Substitutions in a minibinder for a Myxococcota cell surface protein

The target, a Myxococcota cell surface protein or one domain of it: MVPDDTFATKVVSYTKGACGGFGASFLPSIVLGPPAGAGDQAGSLDVVSLGNGGEIVLSVEPNAIVDGPGNDFVVFENAFFAGGDRSLPFVDLGEVSVSDDGVTWVTFPCTATAAPYGSCAGWSPVYSAPDNGISPLEDRAGGDRFDLATIGVTRAKLVRIRDKGTKACSPGLTSNGFDLDALAVLHGAH

The starting binder, 66 residues long: QIFFDFDTDDPEKFLEIMKDFIDTYRDELSPAQLNAMQKQLNEPNKKYQKFMFTKMAQYFLSDLNQ

Predicted complex (target, then binder):
């Protein structure tokens, strides 16, 4: 099992972008706690869709993410191949920023337009799920991993994710954009 | 611009919306895109069907508008 303070503890804010909002009626709990990944051949319903240009801010308090060897936290999205077809990748990128005080934010670069997407969130499938024997902390859990050292940060209590996309919108679409499943701390302060 | 209205909880109406979408874009979708959408017509879990078809629609519509 993972430490009790592994996951985000609070949704500080959620700002729905266009055609987002799938799962938002279950905030905060649907994005707190472990991921419920469906692997790379199917999507998961255990997510909140940000919508075009939407944003979510999570707190890990009273824990903090600290700079340790290698990656320091992981963001679990919902990337997969439509119908299991590897020619149809579903990737909704999110720009990730961190803050220790909620005022000063430092952003991981997210400028790639094709794989590999570097320090963007939202492009690695999620394989860890409750009771499937895959710890959210191990490499095979999937998700997108972030190293605070690469942006010169030593400690952060808050993670901000902003949807990068401008996907088409029609009435009744609520699943546009980045789908947040979970956030896990790999190197905690307590 | 494409004005399909996906806002219904009636599975029978949603099935017709999916069929209309596929018929409208049959000649513009790739064979892989078309196959993936047609498979969703037979998805027994209607909540998952709606989620997956609408996600495919947003992606494939965005691809067509490039």

The target site is mostly loops, with hydrophobic side chains (Phe22, Leu45, Phe80, Leu88, Phe90), an acidic pair (Asp92, Asp179) and a stretch from Lys167 to Gly177. The binder meets it mainly through helix 3, helped by helix 2 and an N-terminal loop. Every structure and binding outcome here is computed, not measured.

Each mutant is compared with the baseline, the best design so far. Substitutions are always in the binder.

Problem: Summarise the binding consequence of Y48R+F51T+M52Q+Y59H.

Solution: Greatly reduced binding is predicted, with no reliable bound arrangement. In the baseline, binder Tyr48, Phe51 and Met52 cover target Leu45, Phe22 and Phe80. Polar replacements probably suit this greasy surface poorly, though no single substitution can be blamed.

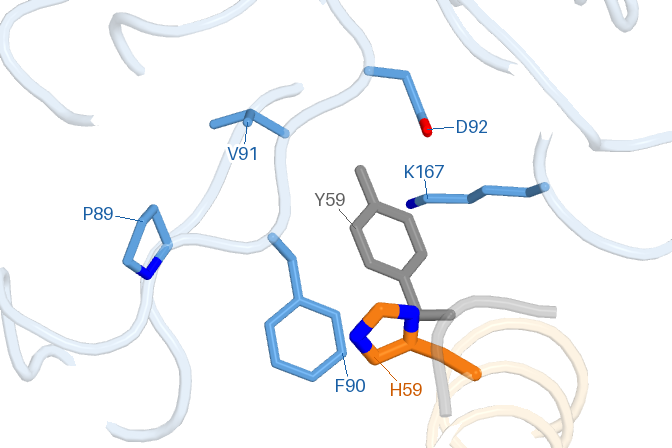
Y59H near target Phe90, Asp92 and Lys167, with the old side chain gray, the new one orange and target residues blue. Here and below, any dashes link polar atoms that lie close in one sampled model; the text counts only contacts that most of the models share.

Problem: Would F4Y be expected to raise or lower binding?

Solution: Lower it, most likely, and the binder's placement becomes uncertain. Binder Phe4 only grazes target Ser170 and Pro171, so its contacts do not explain the cost of an added hydroxyl.

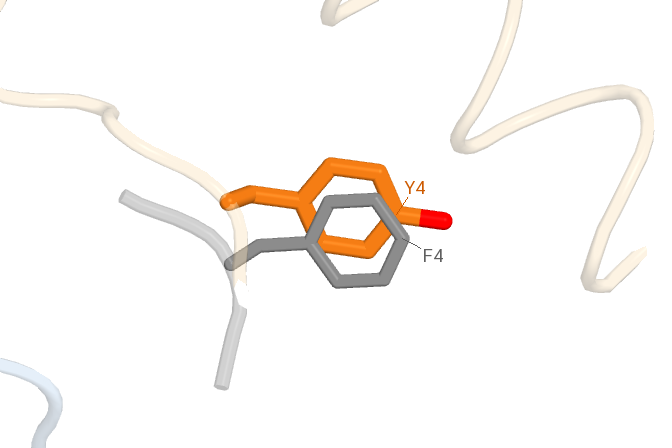
F4Y, with no target residue close enough to draw.

Problem: With I2P+Q58N+Y59H, is binding tightened or loosened?

Solution: Tightened, by the look of the prediction, and this becomes the baseline. Binder Asn58 keeps the glutamine's hydrogen bond to target Asn176 and now touches Leu173. Binder His59 gives up the tyrosine's bonds to the target backbone at Val91 and Asp92, but still bonds to Asp92's side chain and rests against Phe90 and Lys167. Binder position 2 has no lasting contact either way. Shorter side chains may seat helix 3 better, but the credit cannot be divided.

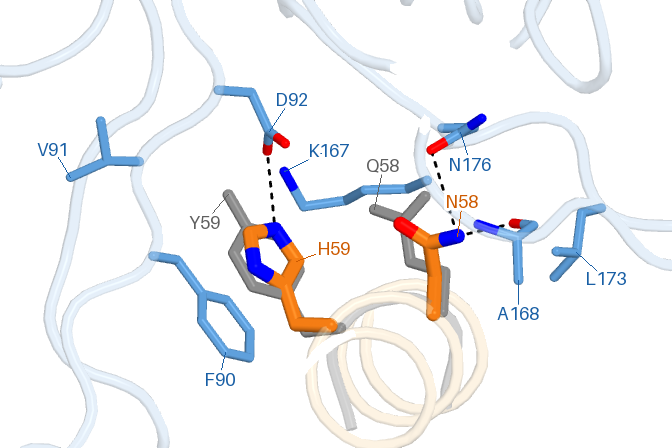
Y59H and Q58N among target Phe90, Asp92, Lys167, Leu173 and Asn176.

Problem: Does F3Y+K39P+F51M+M52I bring about stronger binding?

Solution: No, predicted binding weakens sharply, and no dependable complex emerges. Binder Phe51 lies across target Phe22, Leu45 and Val47, and binder Met52 against Phe80 and Phe90. Their replacements are hydrophobic but differently shaped, while proline may disrupt helix 2.

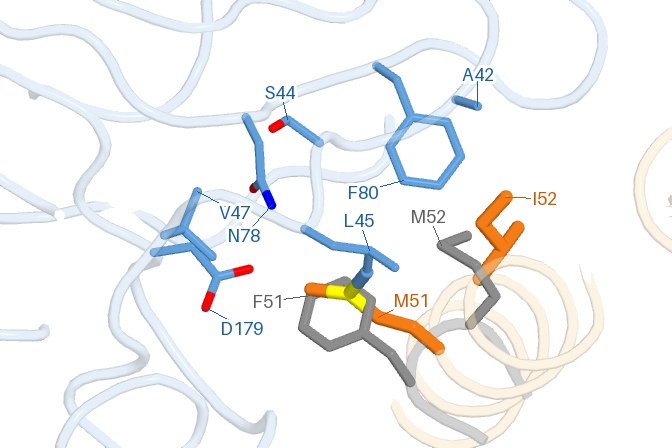
F51M and M52I near target Leu45, Val47 and Phe80.

Problem: Summarise the binding consequence of A36L+K47M+K55E.

Solution: Much weaker binding is predicted, without a trustworthy placement. Binder Lys55 forms salt bridges with target Asp92 and Asp179, which should repel glutamate. That is a plausible cause, though two other substitutions accompany it.

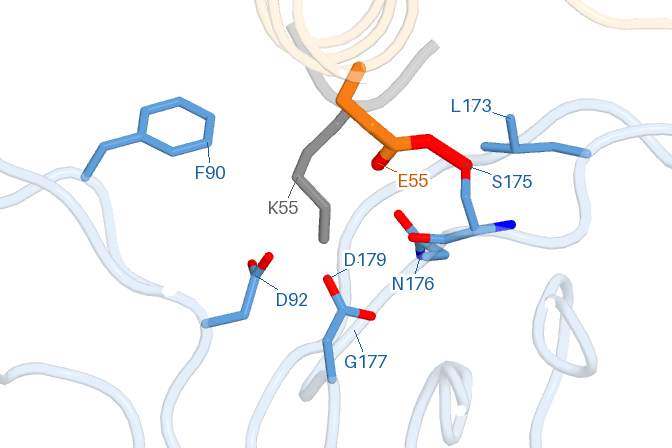
K55E near target Asp92, Ser175 and Asp179.

Problem: Would D23E+K39I+K47A+S62N be expected to raise or lower binding?

Solution: Raise it, most likely, so all four are carried forward. Binder Ile39 settles against target Gly83, which lysine only brushed, and helix 2 gains contacts with target Ala82 and Leu88. Binder Ala47 surrenders most of the lysine's contact with target Phe22 and Leu45. Binder Asn62, like serine, bonds to the backbone of target Ala168, and binder position 23 stays out of contact. A closer fit of helix 2 may outweigh the losses, which include binder Asn58's bond to target Asn176.

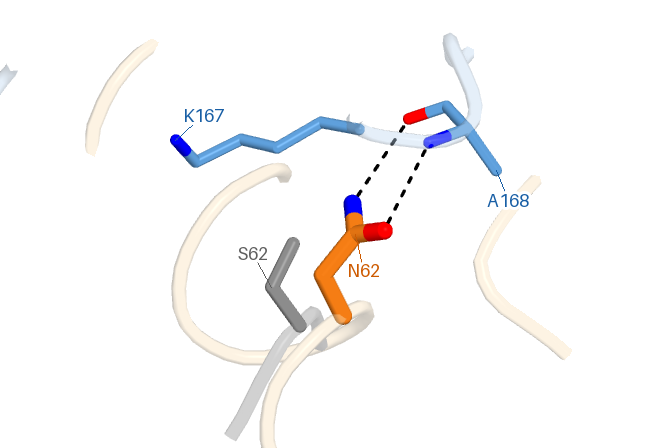
S62N beside target Lys167 and Ala168.

Problem: With M56L, is binding tightened or loosened?

Solution: Tightened, according to the model, giving a new baseline. Leucine lies against target Phe90 as methionine did. Binder Lys55 engages target Ser175 more fully, although binder His59 loses its bond to target Asp92. The less flexible leucine may fit the aromatic ring better.

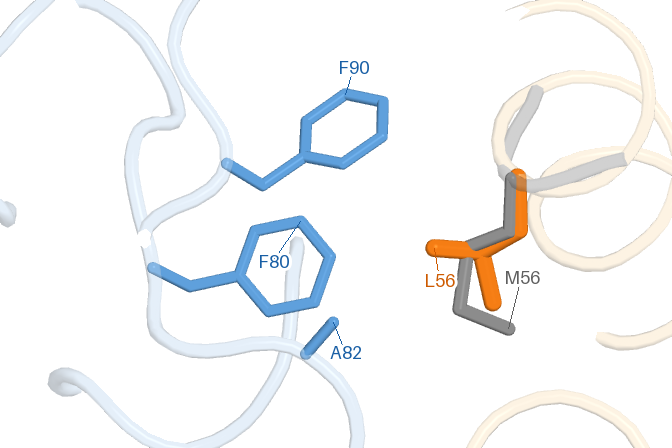
M56L near target Phe80, Ala82 and Phe90.

Problem: Does N45D bring about stronger binding?

Solution: No, computed binding falls steeply, and the bound position is unclear. Binder Asn45, in the loop before helix 3, makes no persistent target contact, so contacts cannot account for this.

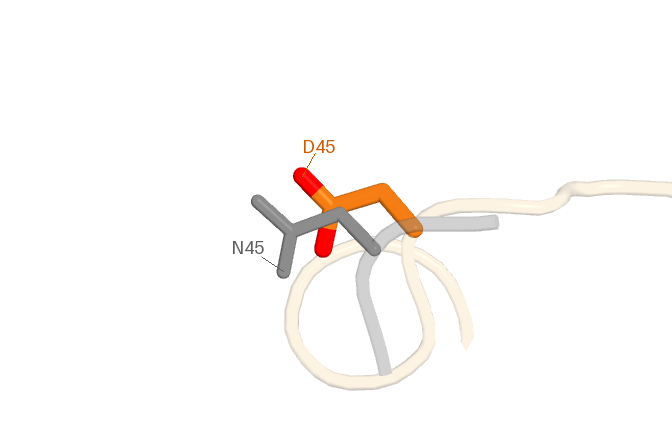
N45D, with no target residue near enough to show.

Problem: Summarise the binding consequence of Y48R.

Solution: Strongly reduced binding is predicted, with no convincing complex. Binder Tyr48 bonds to the backbone of target Gly43 and lies against Gly43 and Leu45. A flexible, charged arginine is presumably a poor stand-in for the flat ring.

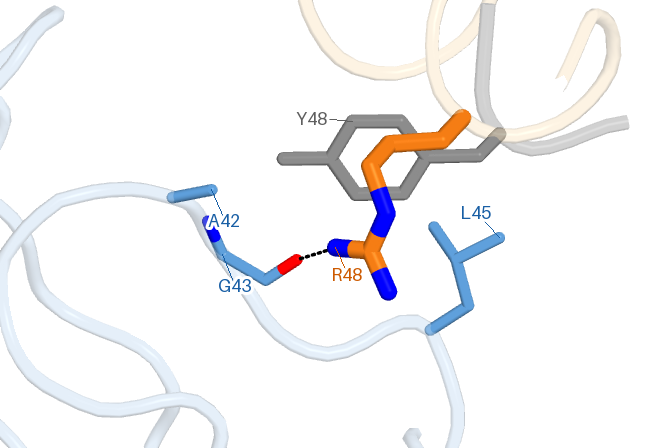
Y48R beside target Ala42, Gly43 and Leu45.

Problem: Would D63E be expected to raise or lower binding?

Solution: Lower it considerably, most likely. Neither acid touches the target steadily, yet binder Asp5, Gln33 and Ile39 lose their respective contacts with target Pro171, Leu88 and Gly83. The effect appears indirect, and its cause is unclear.

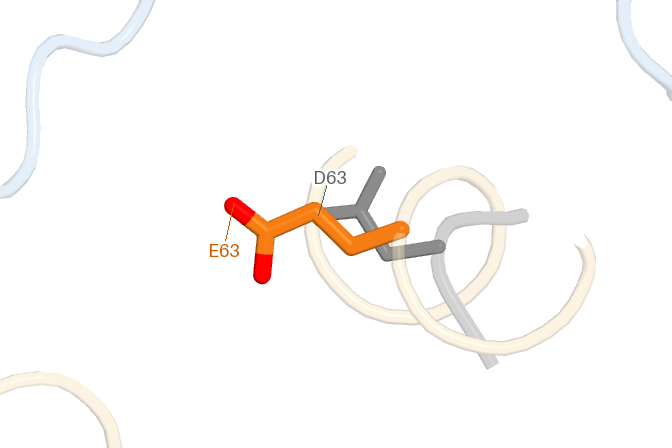
D63E, with no target residue within drawing range.

Problem: With D7N+A36P+A47P+K55R, is binding tightened or loosened?

Solution: Loosened greatly in the prediction, which cannot place the binder reliably. Prolines enter helices 2 and 3, one replacing binder Ala36 against target Ala82, and may distort both. Arginine keeps the charge facing the target's acidic pair but adds bulk.

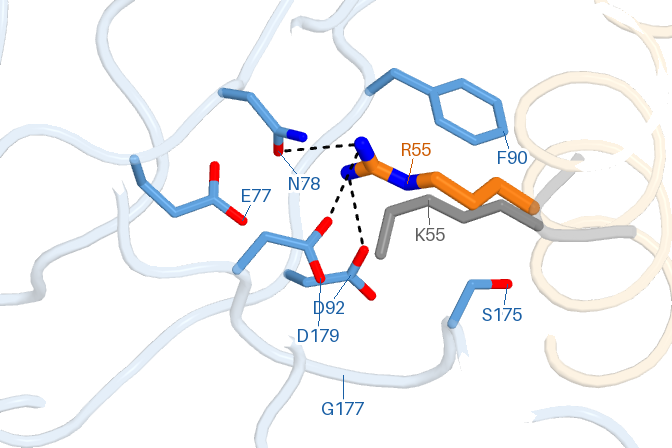
K55R near target Phe90, Asp92, Ser175 and Asp179.

Problem: Does F6Y+Y48R+K55R bring about stronger binding?

Solution: No, modelled binding weakens greatly. Binder Tyr6 keeps the backbone bond to target Pro171, and binder Arg48 still reaches target Gly43 and Leu45. Binder Arg55 retains the salt bridges but loses lysine's contacts with target Phe90, Ser175 and Gly177. Charge alone may be insufficient there, although Y48R, unfavorable by itself, could explain the drop.

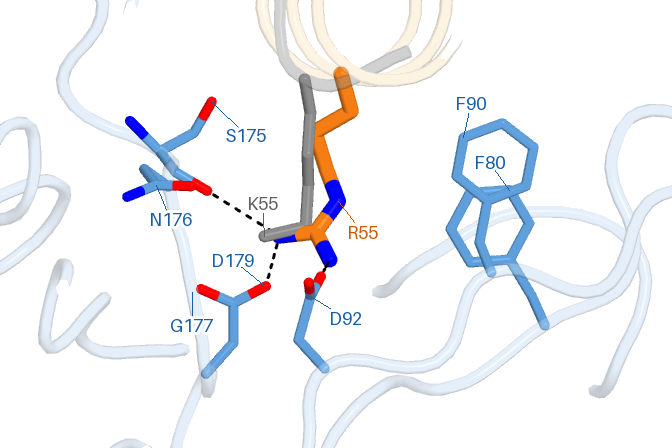
K55R among target Phe90, Asp92, Ser175, Gly177 and Asp179.

Problem: Summarise the binding consequence of A32I+I39F+A47V+F60Y.

Solution: A large loss of binding is predicted, leaving the arrangement in doubt. Every substitution adds bulk, including where binder Ala32 meets target Leu88 and binder Ile39 meets target Gly83. Crowding is a possible explanation.

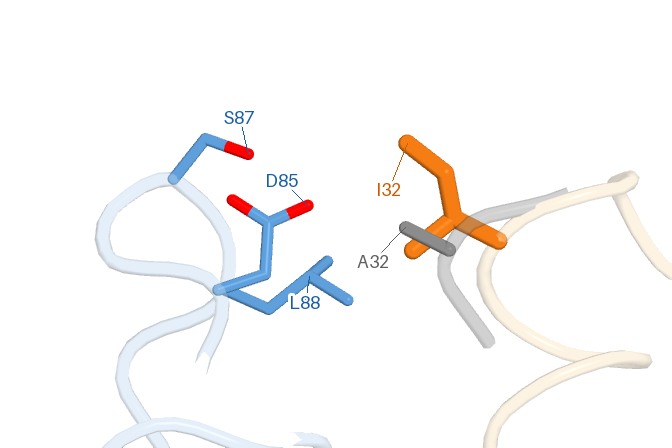
A32I near target Asp85, Ser87 and Leu88.

Problem: Would F4Q+F51Q+L56S be expected to raise or lower binding?

Solution: Lower it sharply, most likely, with no dependable placement. Three hydrophobic side chains turn polar, probably stripping the cover that binder Phe51 gives target Phe22 and Leu45, and that binder Leu56 gives target Phe90.

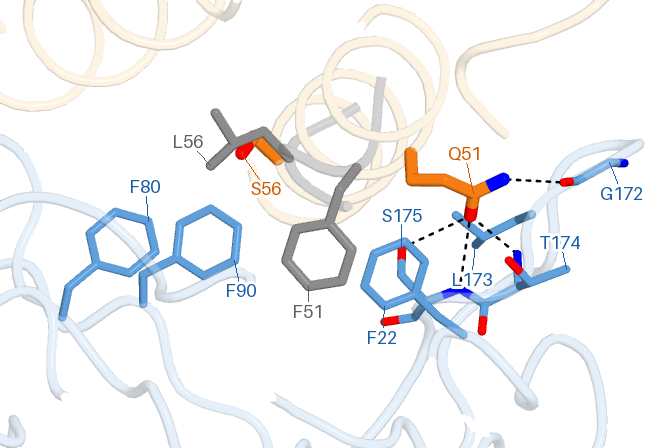
F51Q and L56S near target Phe22, Phe80, Phe90 and Ser175.

Problem: With D5L+Y48M+L56W+H59M, is binding tightened or loosened?

Solution: Much loosened, by the look of the model. Binder Met48 keeps the tyrosine's packing but not its bond to target Gly43. Binder Trp56 touches target Ala82 instead of Phe90, and binder Met59 loses target Lys167. Binder Leu5 still meets target Pro171, but binder Phe6's backbone bond to that proline disappears. Added hydrophobicity seems not to repay these losses.

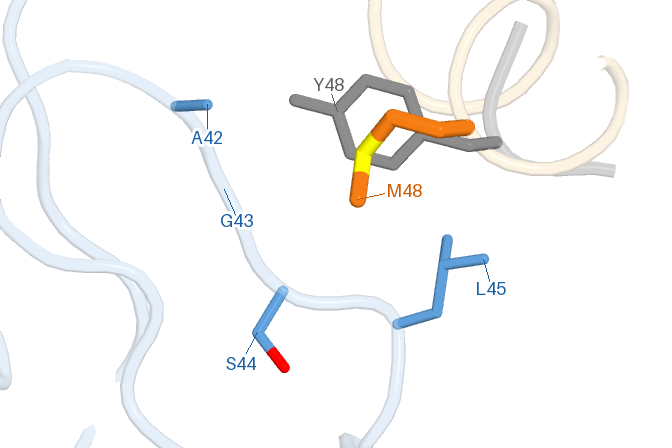
Y48M beside target Ala42, Gly43, Ser44 and Leu45.

Problem: Does K55Y+L56F+N58S+H59S bring about stronger binding?

Solution: No, predicted binding is far weaker, and no reliable complex is found. Tyrosine cannot reproduce binder Lys55's salt bridges. The serines may be too short to replace binder Asn58, now bonded to target Ala168 and Ser170, and binder His59, against target Phe90 and Lys167.

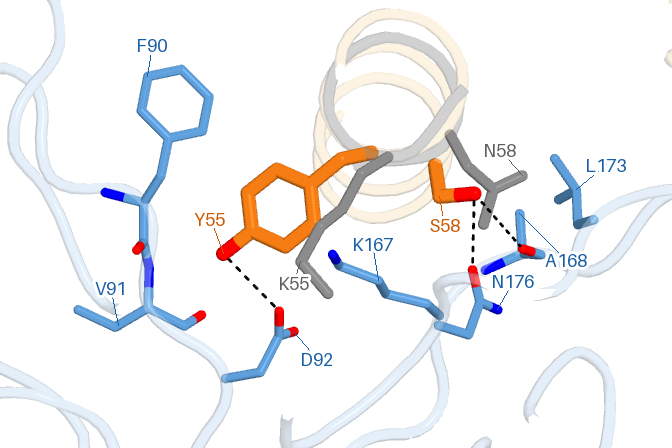
K55Y and N58S near target Phe90, Asp92, Ala168 and Leu173.

The best design overall carries I2P+D23E+K39I+K47A+M56L+Q58N+Y59H+S62N. It is predicted to bind far better than the start, through a confidently modelled interface.

Its sequence: QPFFDFDTDDPEKFLEIMKDFIETYRDELSPAQLNAMQIQLNEPNKAYQKFMFTKLANHFLNDLNQ

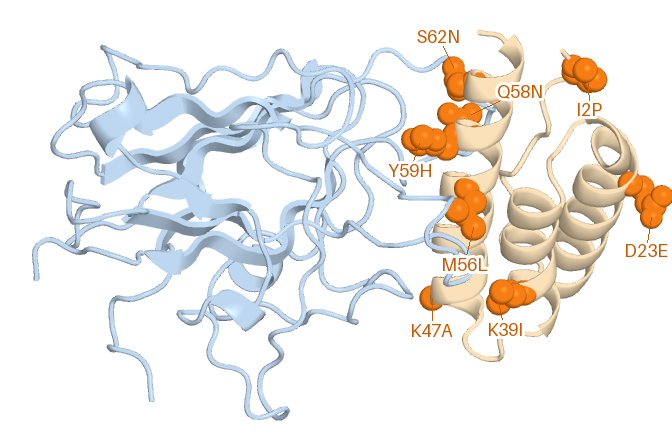
The final complex, with the target pale blue, the binder pale orange and side chains that differ from the start as orange spheres.

For this target, the predictions favor a helix 3 that combines hydrophobic cover with well-placed polar groups. Binder Tyr48 supplies a ring and a hydrogen bond at target Leu45 and Gly43. Binder Phe51, Met52 and Leu56 cover target Phe22, Phe80 and Phe90, and binder Lys55 pairs with target Asp92 and Asp179 while bonding to Ser175. Binder Asn58 and Asn62 offer short amides to the target backbone around Ala168, with binder His59 against target Phe90 and Lys167. Binder Ala32, Ala36 and Ile39 fit the target's Ala82 to Leu88 loop, and binder Phe6 bonds through its backbone to target Pro171. Only Tyr48 and Leu56 among these are tested singly.

The predictions disfavor Y48R and, less certainly because they occur in combinations, polar groups at binder positions 51, 52 and 56, replacement of Lys55, extra bulk on helix 2 and prolines within helices. F4Y, N45D and D63E show that even conservative substitutions with little or no target contact can cost predicted binding.